# Recognition of a mycobacterial methyltransferase by a nanobody

A tyrosine projected from a helix of the target, an S-adenosyl-L-methionine-dependent methyltransferase from Mycobacteriaceae, offering its broad aromatic ring amid leucines and phenylalanines. A 118-residue nanobody was modelled against this surface. All structures and binding effects described here were predicted by computation, and none was measured.

Target sequence: MLASHGAQPRALRREIAVDLRDDWPQALRDSGFDAAAPSAWIAEGLLIYLPATAQERLFTGIDALAGRRSHVAVEDGAPMGPDEYAAKVEEERAAIAEGAEEHPFFQLVYNERCAPAAEWFGERGWTAVATLLNDYLEAVGRPVPGPESEAGPMFARNTLVSAARV

Starting nanobody: EVQLQASGGGLVQPGGSLRLSCAASGIDLYDLIVSWYRQAPGKQREVVATIVLIVRTYYQDSVEGRFTISRDMAKNTVYLQMNSLKPEDTAVYFCNAHDLFDPDADYWGQGTQVTVSS

Residues were numbered sequentially along each chain, without an antibody numbering scheme. At the start, the nanobody's second binding loop, CDR2, covered that tyrosine, Tyr49, and the target's Leu108. CDR3 reached target Phe105 and Phe155, CDR1 lay near the target's amino terminus, and the framework met target His103 and Pro104. Each variant was made from, and compared with, the best nanobody so far, called the parent.

## Isoleucine at 52 and 100, methionine at 57

With isoleucine in place of Val52 and Leu100, and methionine in place of Thr57, the variant ranked far worse. In the parent, Val52 lay against target Tyr49 and Leu108, Leu100 met target Phe105 and Ala151, and Thr57 only grazed the interface. No reliable binding geometry emerged, and the loss could not be assigned to any one substitution.

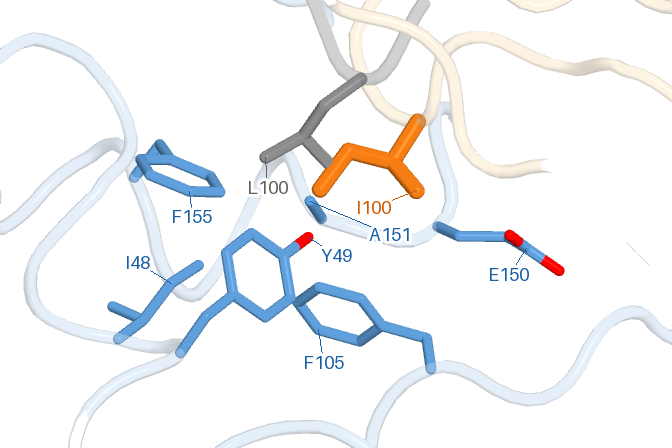
Isoleucine (orange) in place of binder Leu100 (gray), with target residues including Phe105, Ala151 and Phe155 in blue. Here and below, any dashes link polar atoms that lie close in one sampled model; the text goes by what most predictions agree on, which may be fewer bonds.

## Glutamine at 30, phenylalanine at 50, tyrosine at 100

Glutamine in place of Tyr30, phenylalanine in place of Thr50 and tyrosine in place of Leu100 were predicted to weaken binding. The parent's Tyr30 had hydrogen-bonded to target Arg13, and Thr50 had fitted against target Pro104 and Leu108. The new rings may have crowded the interface, but the variant's placement was too uncertain to tell.

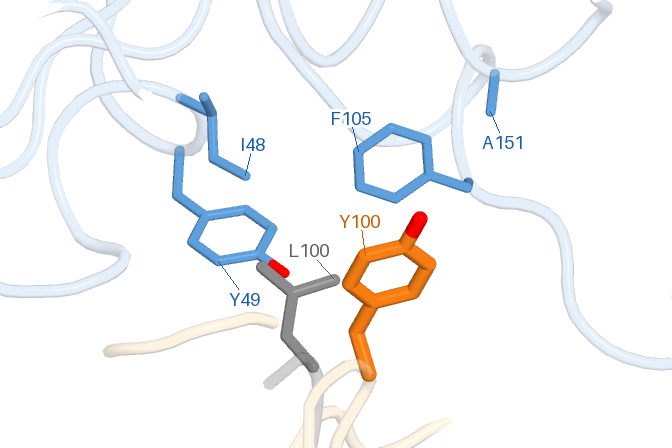
Tyrosine in place of binder Leu100, near target Tyr49, Phe105 and Ala151.

## Lysine at 56, arginine at 58, tryptophan at 101

Lysine in place of Arg56, arginine in place of Tyr58 and tryptophan in place of Phe101 gave much lower predicted affinity. Tyr58 had covered target Pro104, Gln107 and Leu108, while Phe101 had rested on target Gly45 and Phe155. Contact residues in both CDR2 and CDR3 changed together, and no dependable model of the complex resulted.

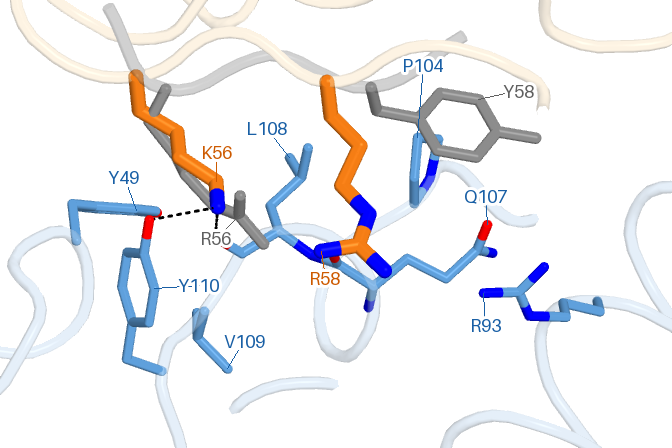
Lysine and arginine in place of binder Arg56 and Tyr58, beside target Pro104, Gln107, Leu108 and Tyr110.

## Lysine at 56

Lysine in place of Arg56, on its own, ranked far worse. The arginine had lain against target Tyr49, Leu108 and Tyr110, hydrogen-bonding to Tyr110 and to the backbone of Gln107 and Leu108. Lysine kept the positive charge, yet the variant could not be placed with confidence. Hydrogen-bond geometry therefore seemed more important here than charge.

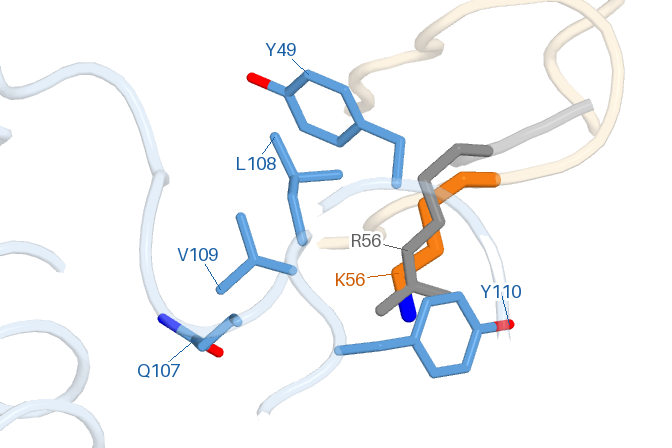
Lysine in place of binder Arg56, among target Tyr49, Gln107, Leu108 and Tyr110.

## Tryptophan at 56, arginine at 98, glutamine at 106

With tryptophan in place of Arg56, arginine in place of His98 and glutamine in place of Asp106, predicted binding was greatly reduced. In CDR3, His98 had leaned on target His103, which Asp106 only brushed. A rigid indole may have been unable to reproduce the arginine's backbone hydrogen bonds, although the new contacts remained unresolved.

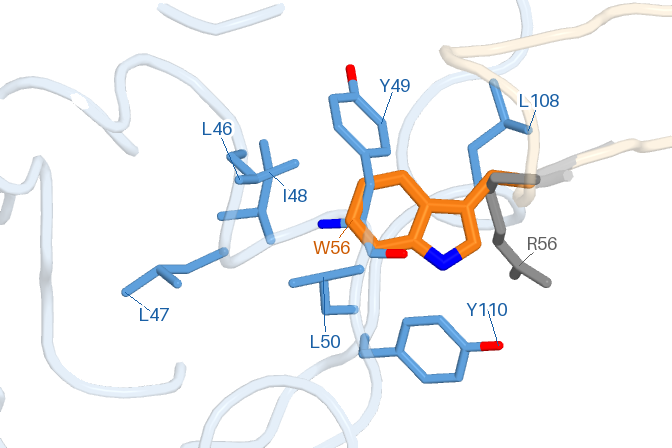
Tryptophan in place of binder Arg56, overlaid on the parent's pose near target Tyr49, Leu108 and Tyr110.

## Lysine at 56, arginine at 58, tyrosine at 101

A variant with lysine in place of Arg56, arginine in place of Tyr58 and tyrosine in place of Phe101 ranked worse. Tyrosine added a hydroxyl to a ring that had contacted target Gly45 and Phe155. Its effect could not be judged, since the complex was poorly defined and the lysine was unfavorable by itself.

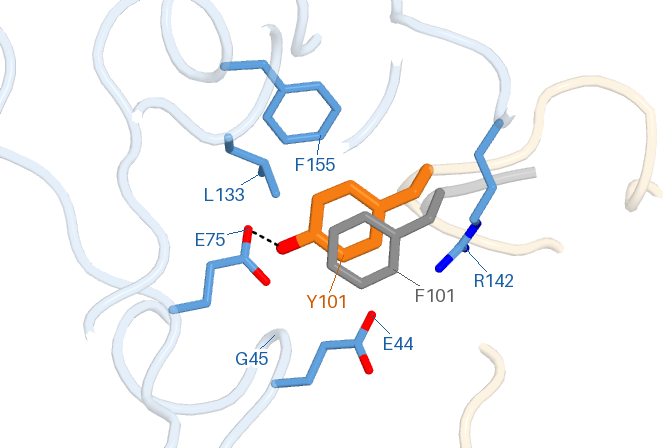
Tyrosine in place of binder Phe101, near target Glu44, Gly45, Glu75 and Phe155.

## Leucine at 56, asparagine at 98, arginine at 101

Leucine in place of Arg56, asparagine in place of His98 and arginine in place of Phe101 were predicted to weaken binding sharply. Leucine's side chain could not hydrogen-bond to the target backbone, and arginine brought charge where a nonpolar ring had sat. Either could have contributed, but no trustworthy structure distinguished them.

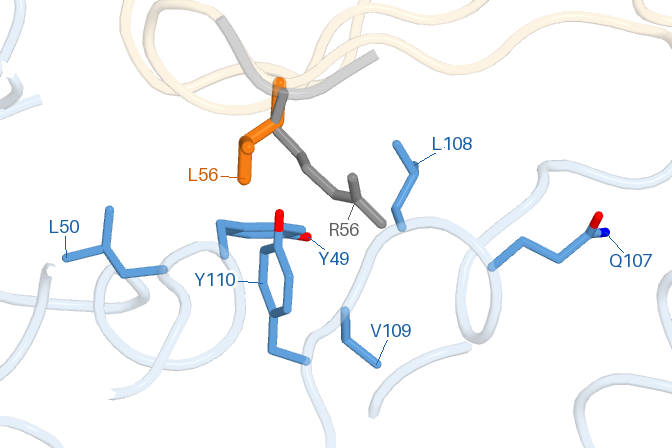
Leucine in place of binder Arg56, overlaid on the parent's pose beside target Tyr49, Leu108 and Tyr110.

## Phenylalanine at 30, asparagine at 53, glutamate at 96

Phenylalanine in place of Tyr30, asparagine in place of Leu53 and glutamate in place of Asn96 lowered predicted affinity. The variant lacked the hydroxyl of the tyrosine that had bonded to target Arg13, and carried a polar amide where leucine had met target Leu46. Both were plausible costs, though its binding mode stayed uncertain.

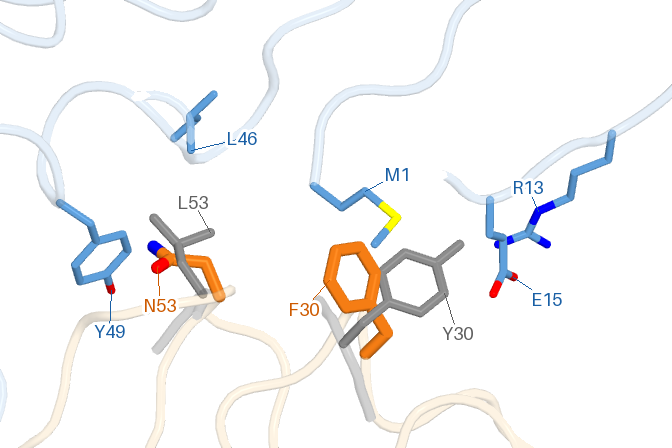
Asparagine and phenylalanine in place of binder Leu53 and Tyr30, with target Met1, Arg13 and Leu46.

## Glycine at 53

With glycine in place of Leu53, the nanobody was predicted to bind more weakly. The side chain that had touched target Leu46 was gone, and no clear arrangement emerged. Lost hydrophobic contact, a more flexible CDR2, or both could have accounted for this.

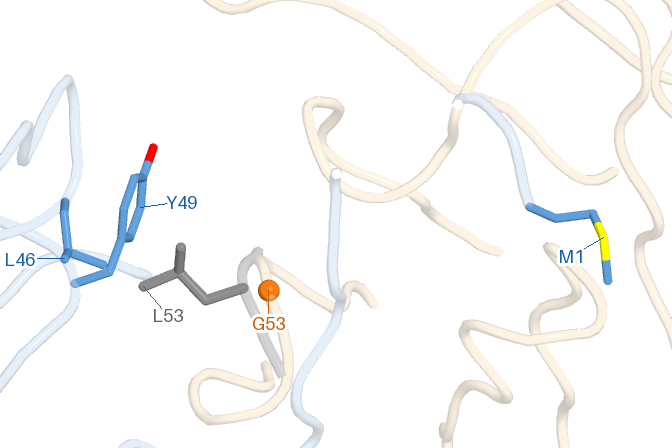
Glycine in place of binder Leu53, near target Met1, Leu46 and Tyr49.

## Asparagine at 57

Asparagine in place of Thr57 ranked far worse. The threonine had scarcely reached target Leu108, and the variant had no reliable placement, so contacts did not explain the loss. The beta-branched side chain may have helped hold its CDR2 neighbors in position.

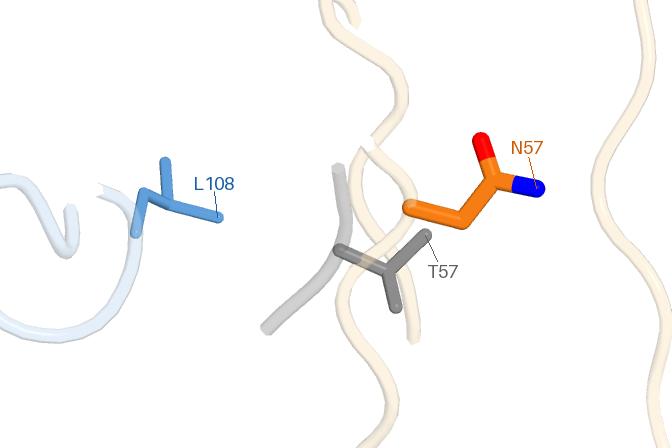
Asparagine in place of binder Thr57, beside target Leu108.

## Glycine at 96

Glycine in place of Asn96 reduced predicted binding. This residue at the base of CDR3 had made only glancing contact with target His103. A role in supporting the loop was possible, but the variant's model was too uncertain to confirm it.

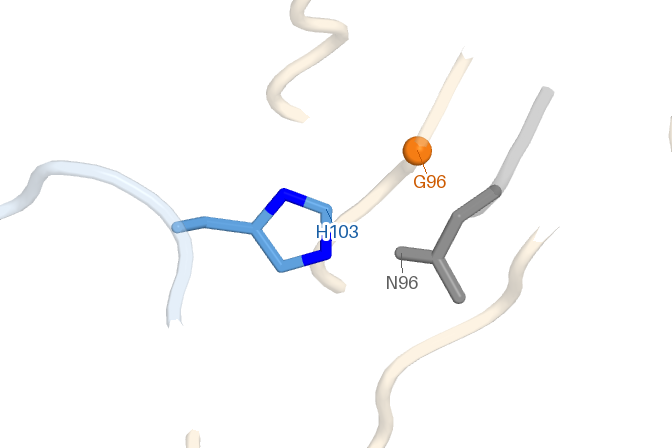
Glycine in place of binder Asn96, near target His103.

## Tryptophan at 58

Tryptophan in place of Tyr58 was predicted to strengthen binding. The indole kept the contacts with target Pro104, Gln107 and Leu108, extended to Ile96 and hydrogen-bonded to Gln107. Elsewhere, binder Ile54 gained contact with target Asp19. A larger ring bearing a hydrogen-bond donor apparently suited this mostly nonpolar patch. The variant replaced the starting design as the parent.

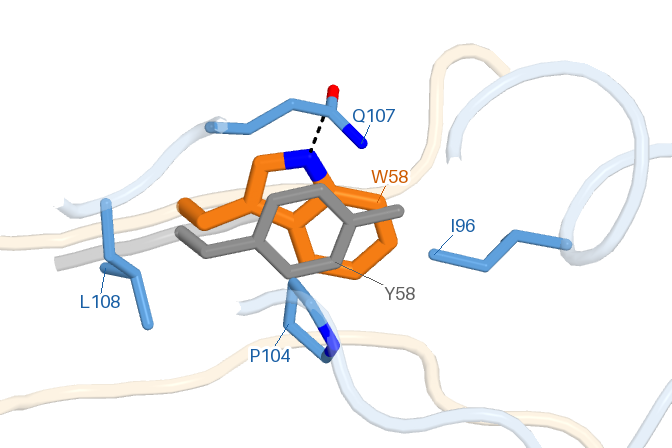
Tryptophan in place of binder Tyr58, with target Ile96, Pro104, Gln107 and Leu108.

## Leucine at 52, glutamine at 56, phenylalanine at 98

With leucine in place of Val52, glutamine in place of Arg56 and phenylalanine in place of His98, predicted affinity was far lower. In the new parent, Arg56 still bonded to the target backbone, and His98 made a hydrogen bond to target Glu150 that phenylalanine could not supply. Without a credible complex, the separate effects remained unknown.

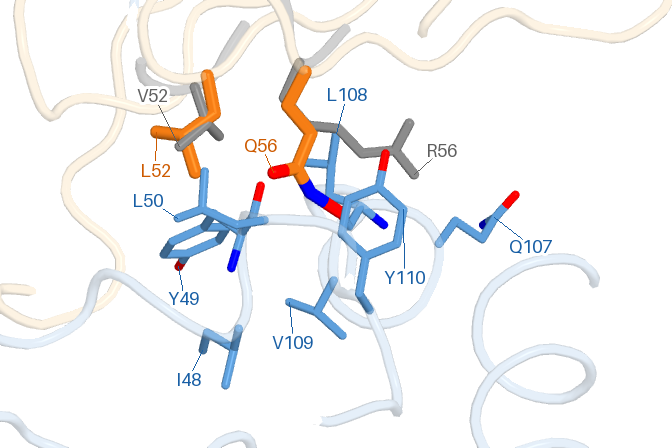
Glutamine and leucine in place of binder Arg56 and Val52, near target Tyr49, Leu108 and Tyr110.

## Valine at 30, tyrosine at 54, leucine at 56

Valine in place of Tyr30, tyrosine in place of Ile54 and leucine in place of Arg56 ranked far worse. Tyr30 had no persistent partner in this parent, while Ile54 touched target Val18 and Asp19. Losing the hydrogen bonds at position 56 was again a possible cause, though the variant could not be positioned reliably.

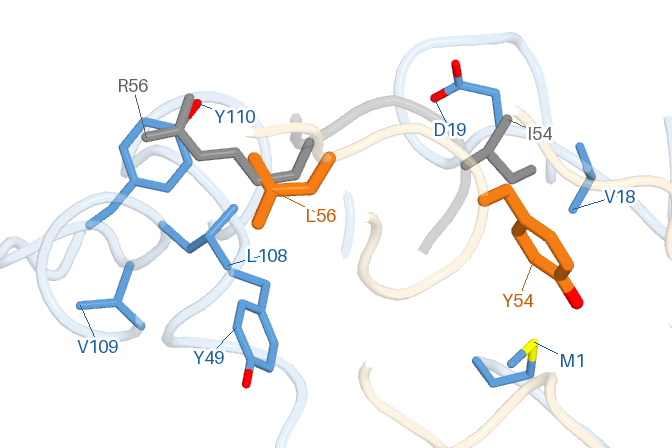
Leucine and tyrosine in place of binder Arg56 and Ile54, with target Val18, Asp19, Tyr49 and Leu108.

## Leucine at 33, glutamate at 54 and 55, asparagine at 56

Leucine in place of Ile33, glutamate in place of both Ile54 and Val55, and asparagine in place of Arg56 improved predicted binding. Leu33 settled against target Tyr49 and Leu108, where isoleucine had only skimmed the tyrosine. Glu55 added a salt bridge with target Arg21, which valine had merely touched. Asn56 gave up the arginine's contacts with target Gln107 and Tyr110 but hydrogen-bonded to the backbone of Tyr49 and Leu108, suggesting that a short amide could serve a similar role.

There were apparent costs: Glu54 lay close to the like-charged target Asp19, and binder Asp61 lost its salt bridge with target Arg93. No substitution could be credited alone, and all four passed into the new parent.

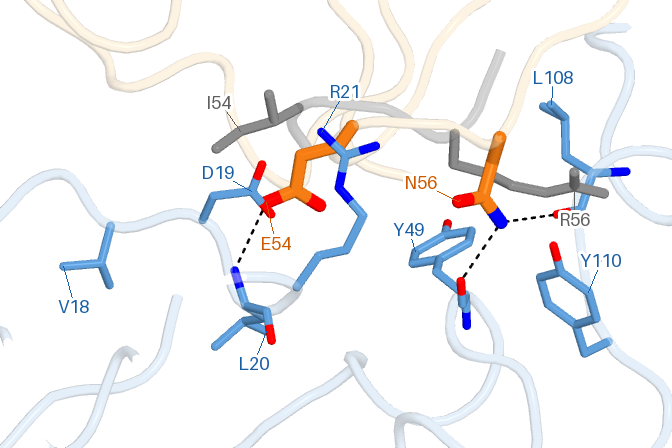
Asparagine and glutamate in place of binder Arg56 and Ile54, with target Asp19, Arg21, Tyr49 and Leu108.

## Proline at 100

With proline in place of Leu100, the nanobody was predicted to bind more tightly and became the parent. Proline preserved the contact with target Phe105. Binder Leu33 shifted from target Leu108 to Phe105, binder Val52 picked up Leu108, and binder Phe101 lost target Gly45. These exchanges did not clearly explain the gain, which may have come from a change in the shape or stiffness of CDR3.

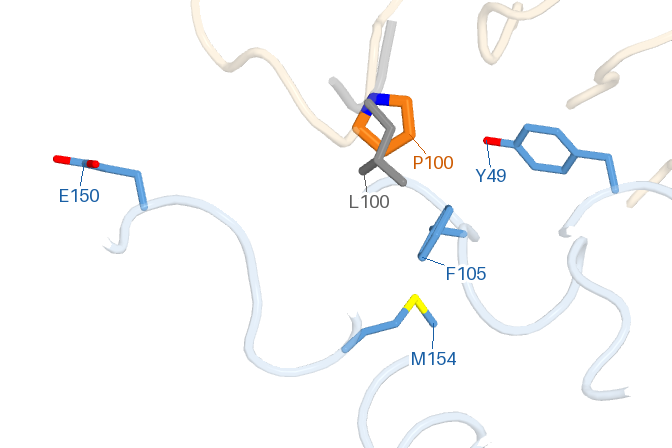
Proline in place of binder Leu100, near target Tyr49, Phe105, Glu150 and Met154.

## Threonine at 52

Threonine in place of Val52 left predicted binding essentially unchanged. Similar in shape to valine, it kept the contacts with target Tyr49 and Leu108. Binder Glu54 gained contact with target Leu20 and Leu50 without evident benefit, and the parent kept its valine.

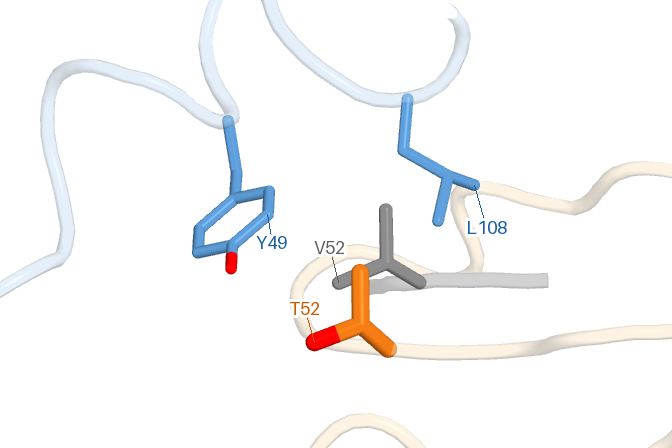
Threonine in place of binder Val52, beside target Tyr49 and Leu108.

## Lysine at 54, asparagine at 98, serine at 100

Lysine in place of Glu54, asparagine in place of His98 and serine in place of Pro100 gave higher predicted affinity. Lys54 removed the like-charge pairing with target Asp19, formed a backbone hydrogen bond with it and made a salt bridge with target Asp22. Binder Tyr30 gained hydrogen bonds to target Asp19 and the Leu20 backbone. Ser100 stayed on target Phe105, whereas Asn98 loosened the contact with target His103. Binder Leu33 and Val52 lost their respective contacts with target Phe105 and Leu108. Better charge matching was a plausible explanation, though it was not isolated, and all three substitutions were kept.

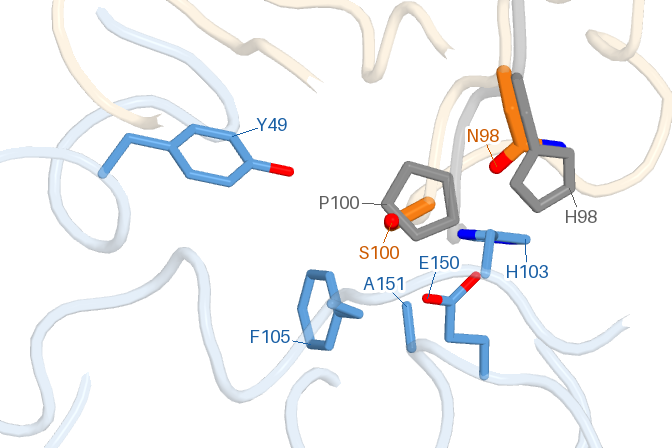
Serine and asparagine in place of binder Pro100 and His98, with target His103, Phe105 and Glu150.

## The resulting nanobody

This last variant was the best overall and ranked far better than the start, with a confidently modelled interface. It carried Leu33, Lys54, Glu55, Asn56, Trp58, Asn98 and Ser100.

Final sequence: EVQLQASGGGLVQPGGSLRLSCAASGIDLYDLLVSWYRQAPGKQREVVATIVLKENTWYQDSVEGRFTISRDMAKNTVYLQMNSLKPEDTAVYFCNANDSFDPDADYWGQGTQVTVSS

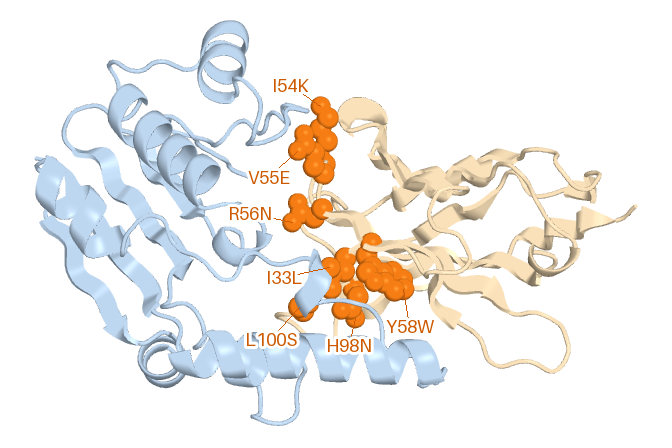
The whole final complex, with the target pale blue, the binder pale orange and side chains that differ from the start as orange spheres.

## What the predictions favored

CDR2 carried most of the interface. The predictions favored nonpolar cover for target Tyr49 and its neighbors, supplied by binder Leu33, Val52 and Leu53, with threonine tolerated at 52. Tryptophan was preferred to tyrosine at 58, over target Ile96, Pro104 and Leu108. Position 56 appeared to need a side chain well placed to hydrogen-bond to the target backbone, either arginine or, alongside other substitutions, asparagine. At the target's charged loop, the best combination paired binder Lys54 with target Asp22 and binder Glu55 with target Arg21, while binder Tyr30 added hydrogen bonds.

In CDR3, the favored designs held a small residue at 100, proline or serine, against target Phe105, and retained Phe101, which finally lay among target Gly45, Ile48, Ala151 and Phe155. Single substitutions argued against lysine at binder position 56, asparagine at 57, and glycine at 53 or 96, so even residues with little target contact deserved caution. Hydrophobic residues at 56 and an acid at 54 also seemed best avoided, although that evidence came only from combined substitutions.